Nanobody variants against a Campylobacter 4'-phosphopantetheinyl transferase

The surface this nanobody covers is mostly helical, with adjoining loops and a short stretch of strand, and it mixes aromatic side chains with charged ones. It belongs to a Campylobacter protein of the 4'-phosphopantetheinyl transferase family.

Target sequence, possibly one domain of the protein: MIKYHFITQLSHSNNHAILAISTKFIGVDLELIKNRNFDIHMEYCFSNHQIFRVENLDNKLIEFYKIWTLKEAQIKLLNLGFYAIEKVGDEDLMNYSDIIESDDMKFIYTAVTF

Starting nanobody, 122 residues: QWQLVESGGGLVQAGGSLRLSCTASGFTDRIPIMGWYRQTAGNEREWVAFIFSDGFEFYADSVKGRFTISRDNAKNTVYLQMNSLKPEDTAVYYCATAVRRSPTSRELVEYWGQGTPVTVSS

Every complex here is modeled, and every binding outcome is predicted rather than measured. Numbering runs sequentially along each chain and follows no antibody scheme. Each round compares a variant with the parent, meaning the best design so far.

Round 1 makes F52K and D54Q in CDR2. Binder Phe52 rests against target His41, Cys45, Trp68 and Phe82, while binder Asp54 forms a salt bridge with target Arg36 and touches Ile40. How does the variant bind compared with the parent?

Prediction: Far more weakly, with no reliable placement on the target. Burying lysine's charge and losing the salt bridge are both plausible causes.

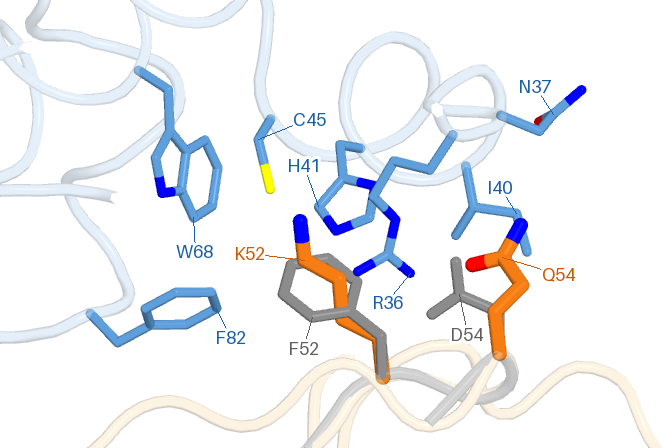
F52K and D54Q on the parent's pose near target Arg36, His41 and Trp68, with old side chains gray, new ones orange and target residues blue. In every panel, a dashed line is a polar contact in that particular model; some don't hold up in repeat predictions, and the text doesn't count them.

Round 2 pairs P32I in CDR1 with R100H in CDR3. Both original residues touch target Tyr44, and binder Arg100 also hydrogen-bonds to the backbone of target Glu43. Do these mutations weaken binding?

Prediction: Yes, they do. The pose is uncertain, but histidine may fall short of that backbone, and isoleucine may loosen CDR1.

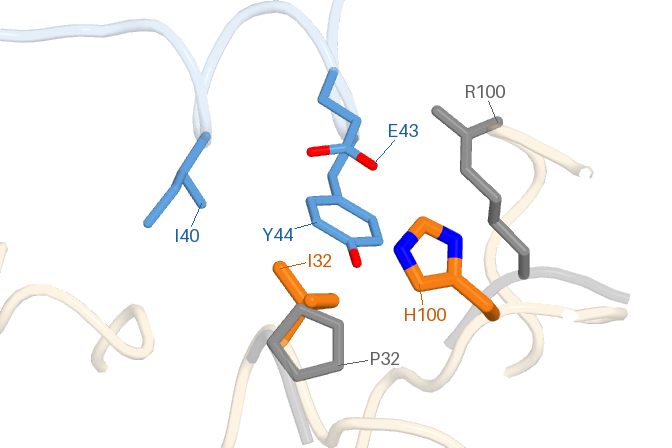
P32I and R100H on the parent's pose, near target Glu43 and Tyr44.

Round 3 combines P32M with F56L in CDR2. Binder Pro32 meets target Tyr44, and binder Phe56 lies against target Arg36, His41 and Trp68. Does the variant bind better?

Prediction: No, it is expected to bind far worse. Without a dependable pose, the contacts cannot show which mutation matters.

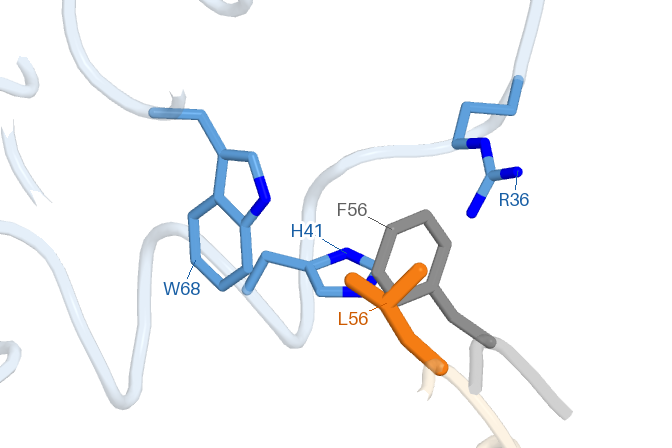
F56L beside target Arg36, His41 and Trp68.

Round 4 makes S53F, D54S and R100G. Binder Ser53, in CDR2, grazes target Ile40, while binder Asp54 and Arg100 bond to target Arg36 and Glu43, respectively. Would these mutations improve the binder?

Prediction: Probably not; it looks far worse, and no clear pose emerges. Removing two polar anchors could be responsible, as could crowding by the new ring.

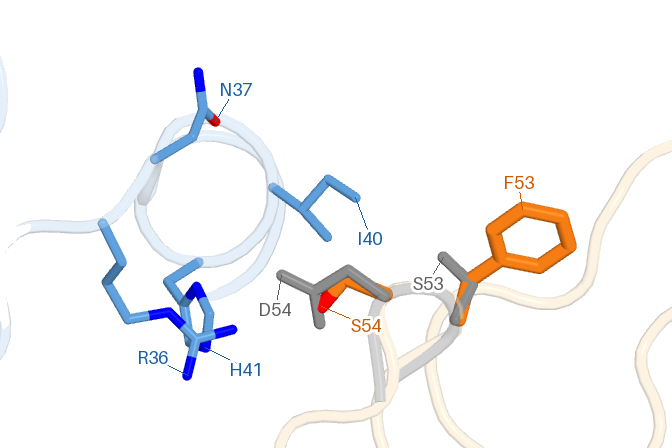
S53F and D54S on the parent's pose, near target Arg36 and Ile40.

Round 5 makes F58S in CDR2, where binder Phe58 leans on target Phe82. Does this improve complementarity?

Prediction: Yes, modeled binding improves, and F58S is carried forward. Binder Ser58 still touches target Phe82 and adds a hydrogen bond to Glu72, suggesting that a small hydroxyl suits this carboxylate's surroundings. Binder framework residues Glu44 and Asp61 gain hydrogen bonds to target Asn79 and the His12 backbone, respectively, while binder Leu108 leaves target Tyr44.

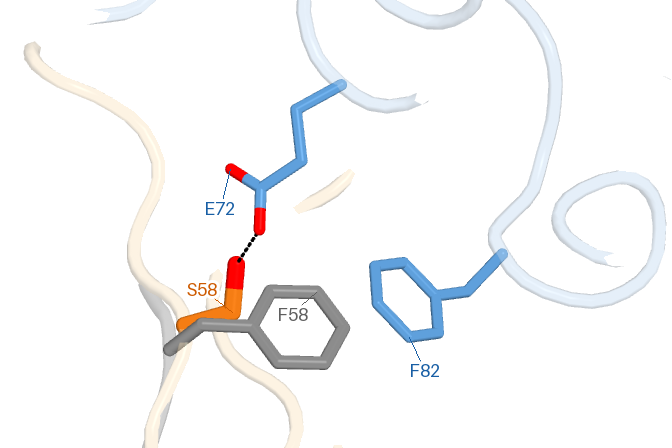
F58S beside target Glu72 and Phe82.

Round 6 makes S58L, replacing the serine that bonds to target Glu72 and touches Phe82. Is this a gain, a loss or neutral?

Prediction: A loss. Binder Leu58 contacts target Trp68 and Phe82 but cannot hydrogen-bond to Glu72, and the framework bond to target Asn79 disappears. A polar partner seems more valuable here than extra hydrophobic contact.

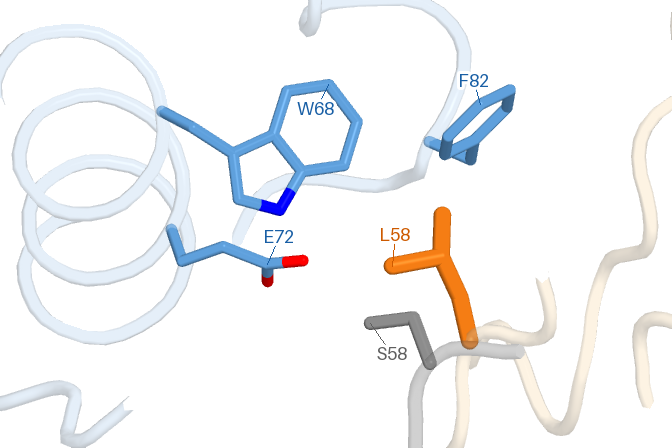
S58L among target Trp68, Glu72 and Phe82.

Round 7 combines F56L, R100D and L108V. Binder Phe56 meets target Arg36, His41 and Trp68; in CDR3, Arg100 meets target Glu43 and Tyr44, and Leu108 meets target Glu86. How does binding compare with the parent's?

Prediction: It is far weaker, and the pose is unresolved. Aspartate may be repelled by target Glu43, though the other mutations could contribute.

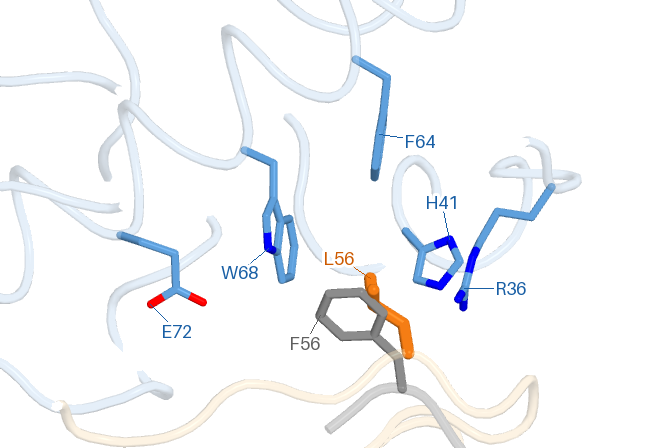
F56L with target Arg36, His41, Phe64 and Trp68.

Round 8 makes D29Q and S53L. Binder Asp29, in CDR1, has no lasting target contact, and binder Ser53 only brushes target Ile40. Does the pair weaken binding?

Prediction: No, it strengthens computed binding, and both mutations join the parent. Binder Leu53 settles against target Ile40, and binder Asp54 gains a hydrogen bond to target His41. The added hydrophobic contact is a plausible reason, although neither mutation is tested alone.

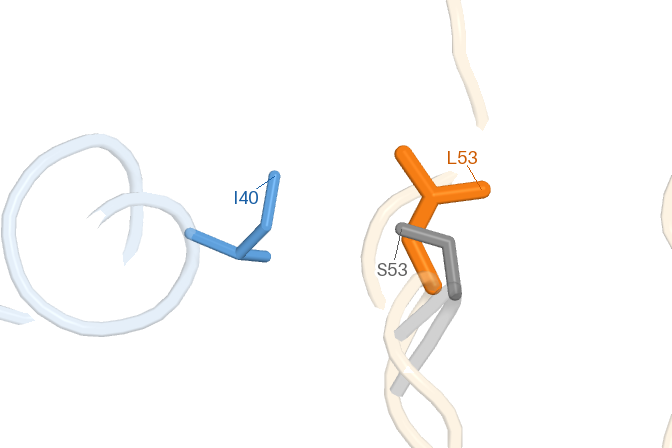
S53L beside target Ile40.

Round 9 makes R106L in CDR3. Binder Arg106 hydrogen-bonds to target Asn48 and the backbone of Glu43. Does the variant bind better?

Prediction: No, it binds worse in the model. Binder Leu106 merely skims target Glu86, and binder Asp54 loses its bond to target His41. Leucine's side chain has neither arginine's reach nor its hydrogen-bond donors, which likely explains the drop.

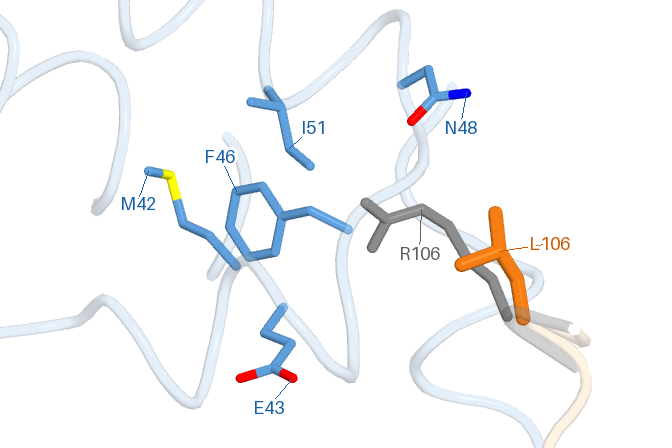
R106L near target Met42, Glu43, Phe46 and Asn48.

Round 10 makes E107Q and L108R in CDR3. Binder Glu107 lightly contacts target Glu86 and Lys87, and binder Leu108 rests on that same Glu86. Would this make a better binder?

Prediction: Probably not; it looks far worse. Arginine might seem a natural partner for glutamate, but no trustworthy pose results, leaving the cause unclear.

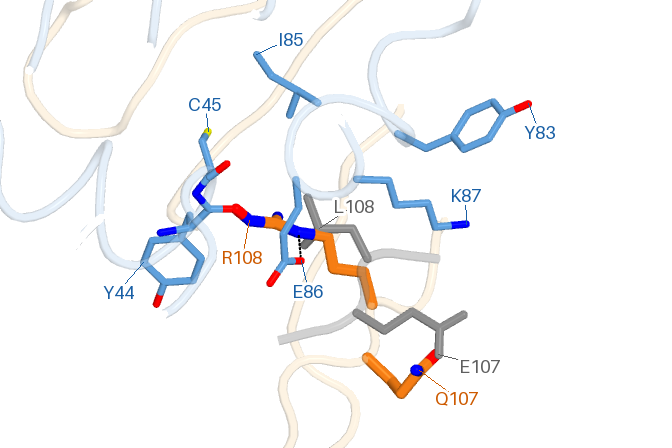
E107Q and L108R near target Tyr44, Glu86 and Lys87.

Round 11 combines P32I, P103R and E107D. Binder Pro32 touches target Tyr44, CDR3's Pro103 has no regular partner, and binder Glu107 grazes target Glu86 and Lys87. Does the interface fit better?

Prediction: No, modeled binding worsens. Binder Ile32 retains target Tyr44, binder Arg103 finds no steady partner, and binder Asp107 sits near the like charge of target Glu86. Repulsion or the loss of loop-stiffening prolines may be the cost.

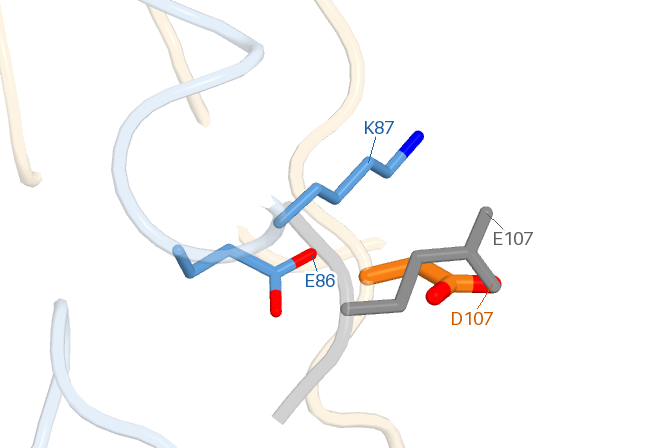
E107D beside target Glu86 and Lys87.

Round 12 makes F52L, L53I and T104G. Binder Phe52 contacts target His41, Cys45 and Trp68, binder Leu53 contacts target Ile40, and CDR3's Thr104 makes no persistent contact. Gain, loss or neutral?

Prediction: A gain, and all three are kept. Binder Leu52 fits against target Ile40, His41 and Cys45, binder Ile53 stays on Ile40, and binder Gly104 remains free. Binder Tyr37, Phe50 and Asp61 add contacts with target Phe82, Trp68 and His12, respectively, although binder Asp54 loses its bond to target His41 and binder Ser58 leaves target Phe82. Smaller side chains may let the whole face seat better, but no mutation can be credited alone.

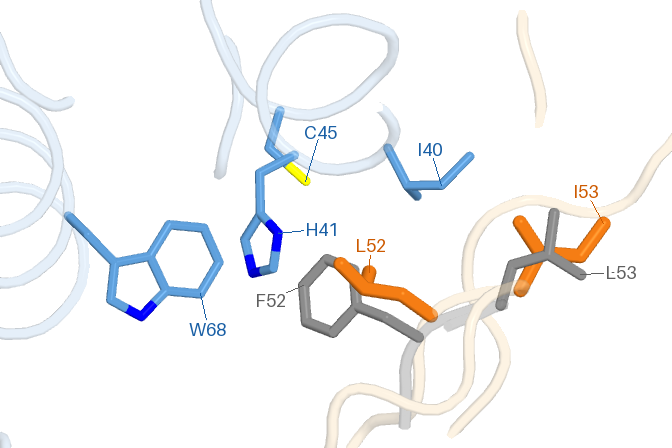
F52L and L53I among target Ile40, His41, Cys45 and Trp68.

Round 13 pairs P32K with F56Y. Binder Pro32 sits on target Tyr44, and binder Phe56 on target Arg36, His41 and Trp68. How does this variant compare with the parent?

Prediction: It binds far more weakly. Binder Lys32 keeps target Tyr44, and binder Tyr56 hydrogen-bonds to target Glu31, Trp68 and Glu72, but contacts made by binder Phe50, Asp61 and Leu108 are lost. The new bonds may come at the expense of the wider fit.

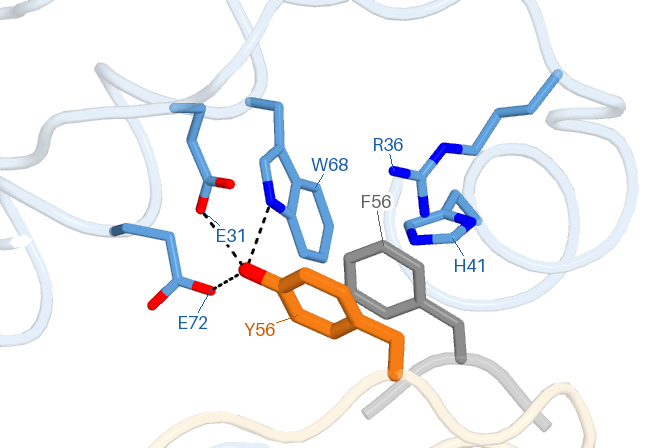
F56Y with target Glu31, Arg36, His41, Trp68 and Glu72.

Round 14 makes P32Q and F50M. Binder Pro32 contacts target Tyr44, and CDR2's Phe50 lies against target Trp68 and Phe82. Does binding weaken?

Prediction: Yes, greatly. Both new residues keep those partners, but binder Leu52 and Ile53 leave target Ile40, and binder Arg100 gains bonds to target Glu86 and the Tyr44 backbone. Replacing rigid rings with flexible chains may shift the binder unfavorably.

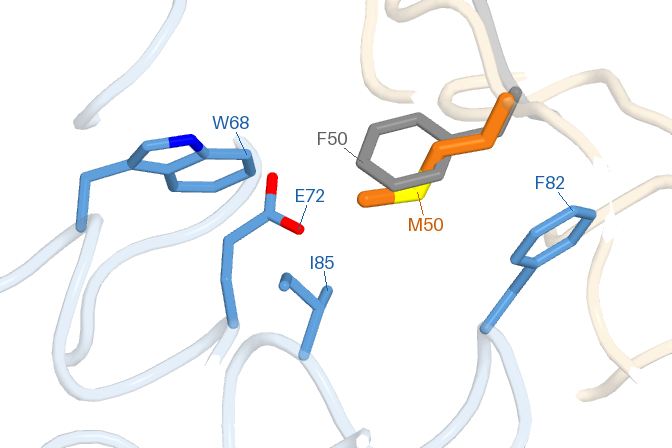
F50M near target Trp68, Glu72, Phe82 and Ile85.

Round 15 combines F56K, A96P and L108G. Binder Phe56 touches target Arg36, His41 and Trp68, while CDR3's Ala96 and Leu108 touch target Phe82 and Glu86, respectively. Does binding go up?

Prediction: No, it falls sharply, and the binder has no convincing placement. Lysine could repel target Arg36, while proline and glycine could reshape CDR3.

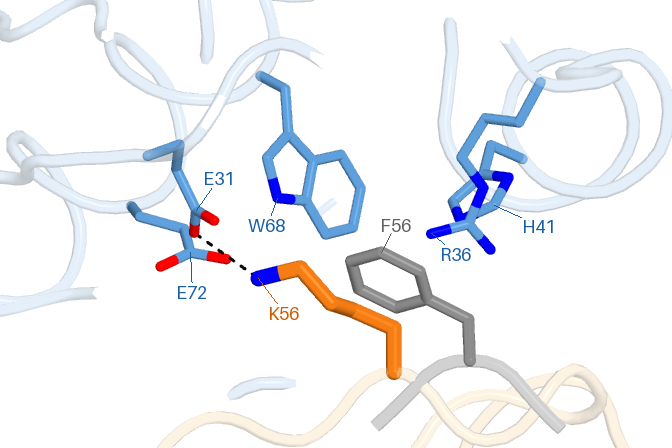
F56K near target Arg36, His41 and Trp68.

Round 16 makes F56H and A96M, changing the binder's ring beside target Arg36, His41 and Trp68 and its methyl group beside target Phe82. Would the binder improve?

Prediction: Probably not; it looks far worse. Binder His56 hydrogen-bonds to target His41 and still meets Trp68, but binder Met96 hardly engages target Phe82, and binder Ala98 loses it. Binder Asp61 also loses contacts with target His12. Methionine may be too large for alanine's space, though its effect is not isolated.

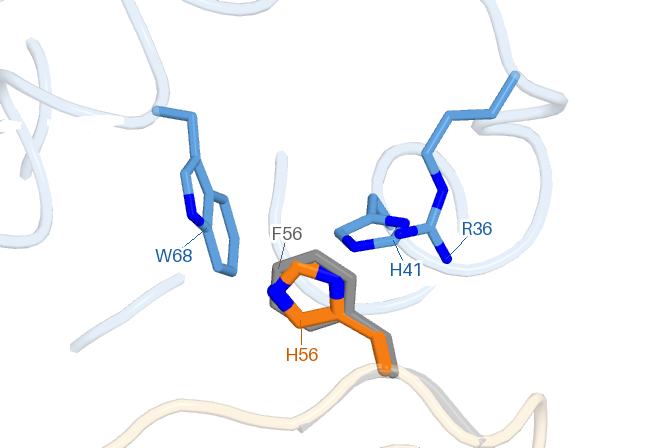
F56H beside target Arg36, His41 and Trp68.

Round 17 makes F56D alone, putting a carboxylate where the ring meets target Arg36, His41 and Trp68. Does complementarity improve?

Prediction: No, computed binding is about unchanged, and the parent stays. Binder Asp56 forms a salt bridge with target Arg36 and a hydrogen bond with His41. These plausibly offset lost contacts with target Trp68 and His12, so an aromatic ring appears dispensable here.

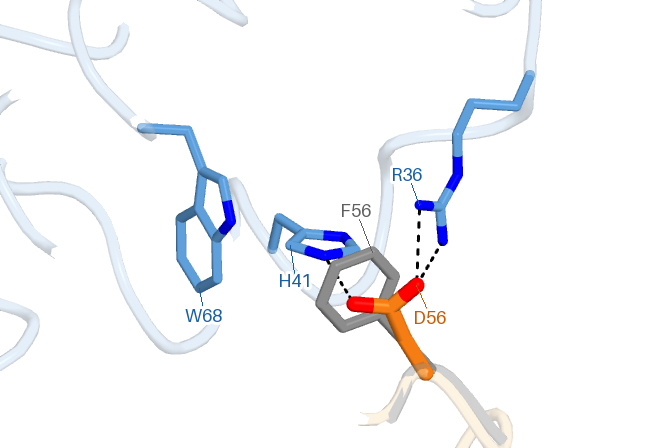
F56D beside target Arg36, His41 and Trp68.

Round 18 makes P32G and A96I, at binder positions touching target Tyr44 and Phe82, respectively. Is the result a gain, a loss or neutral?

Prediction: A large loss. Binder Gly32 scarcely reaches Tyr44, binder Ile96 has no stable contact, and framework hydrogen bonds to target Asn79 and His12 vanish. A looser CDR1 or a crowded CDR3 base could unseat the binder.

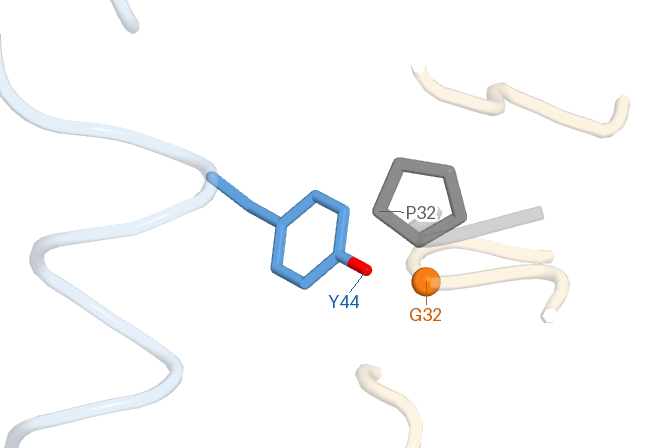
P32G beside target Tyr44.

Round 19 applies P32I, P103R and E107D to the current parent. As in round 11, binder Pro32 meets target Tyr44, binder Pro103 lacks a steady partner, and binder Glu107 brushes target Glu86 and Lys87. How does binding compare this time?

Prediction: It is far weaker. Binder Ile32 keeps Tyr44, binder Arg103 stays unpaired, and binder Asp107 again approaches target Glu86. Now binder Leu52 and Ile53 also lose target Ile40, and binder Ala96 loses target Phe82, which may explain the steeper drop.

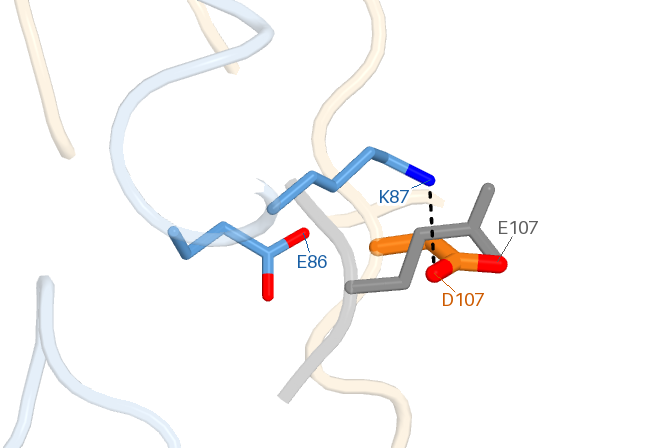
E107D near target Glu86 and Lys87.

The best design of the series comes from round 12. It carries D29Q, F52L, S53I, F58S and T104G relative to the start, has a confidently modeled interface, and is predicted to bind far better than the starting nanobody.

Final sequence: QWQLVESGGGLVQAGGSLRLSCTASGFTQRIPIMGWYRQTAGNEREWVAFILIDGFESYADSVKGRFTISRDNAKNTVYLQMNSLKPEDTAVYYCATAVRRSPGSRELVEYWGQGTPVTVSS

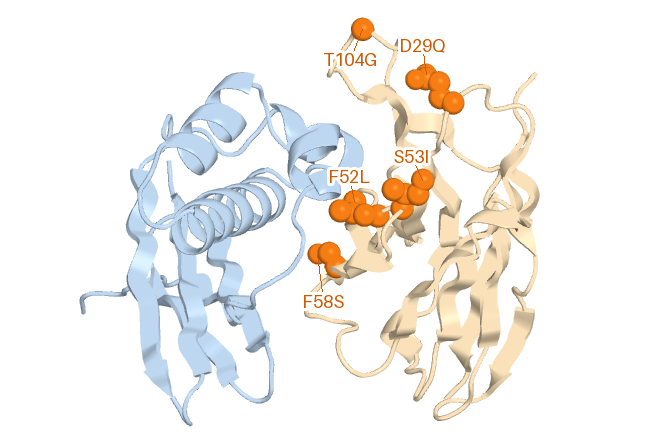
The final complex, with the target pale blue, the binder pale orange and side chains that differ from the start as orange spheres.

Against this target, the predictions favor a closely fitted hydrophobic center. Binder Ile33, Tyr37, Trp47, Phe50, Ala96 and Ala98 surround target Phe82, and medium aliphatic side chains at binder positions 52 and 53 cover target Ile40. Polar contacts complete the site, with binder Glu44 reaching target Asn79 and binder Asp61 reaching target His12 and Lys76.

Single mutations give the clearest guidance. They favor serine over bulky hydrophobic residues at binder position 58, facing target Glu72, and arginine over leucine at 106, where it can bond to the target backbone around Glu43. Position 56 accepts either phenylalanine's packing or aspartate's pairing with target Arg36.

The combined mutations suggest, less firmly, keeping binder Pro32, Phe50, Asp54, Ala96, Arg100, Glu107 and Leu108, since every variant that changes one is predicted to fare worse. They also argue against lysine at 52 or 56, added bulk at 96, and new hydrogen bonds that cost the surrounding packing.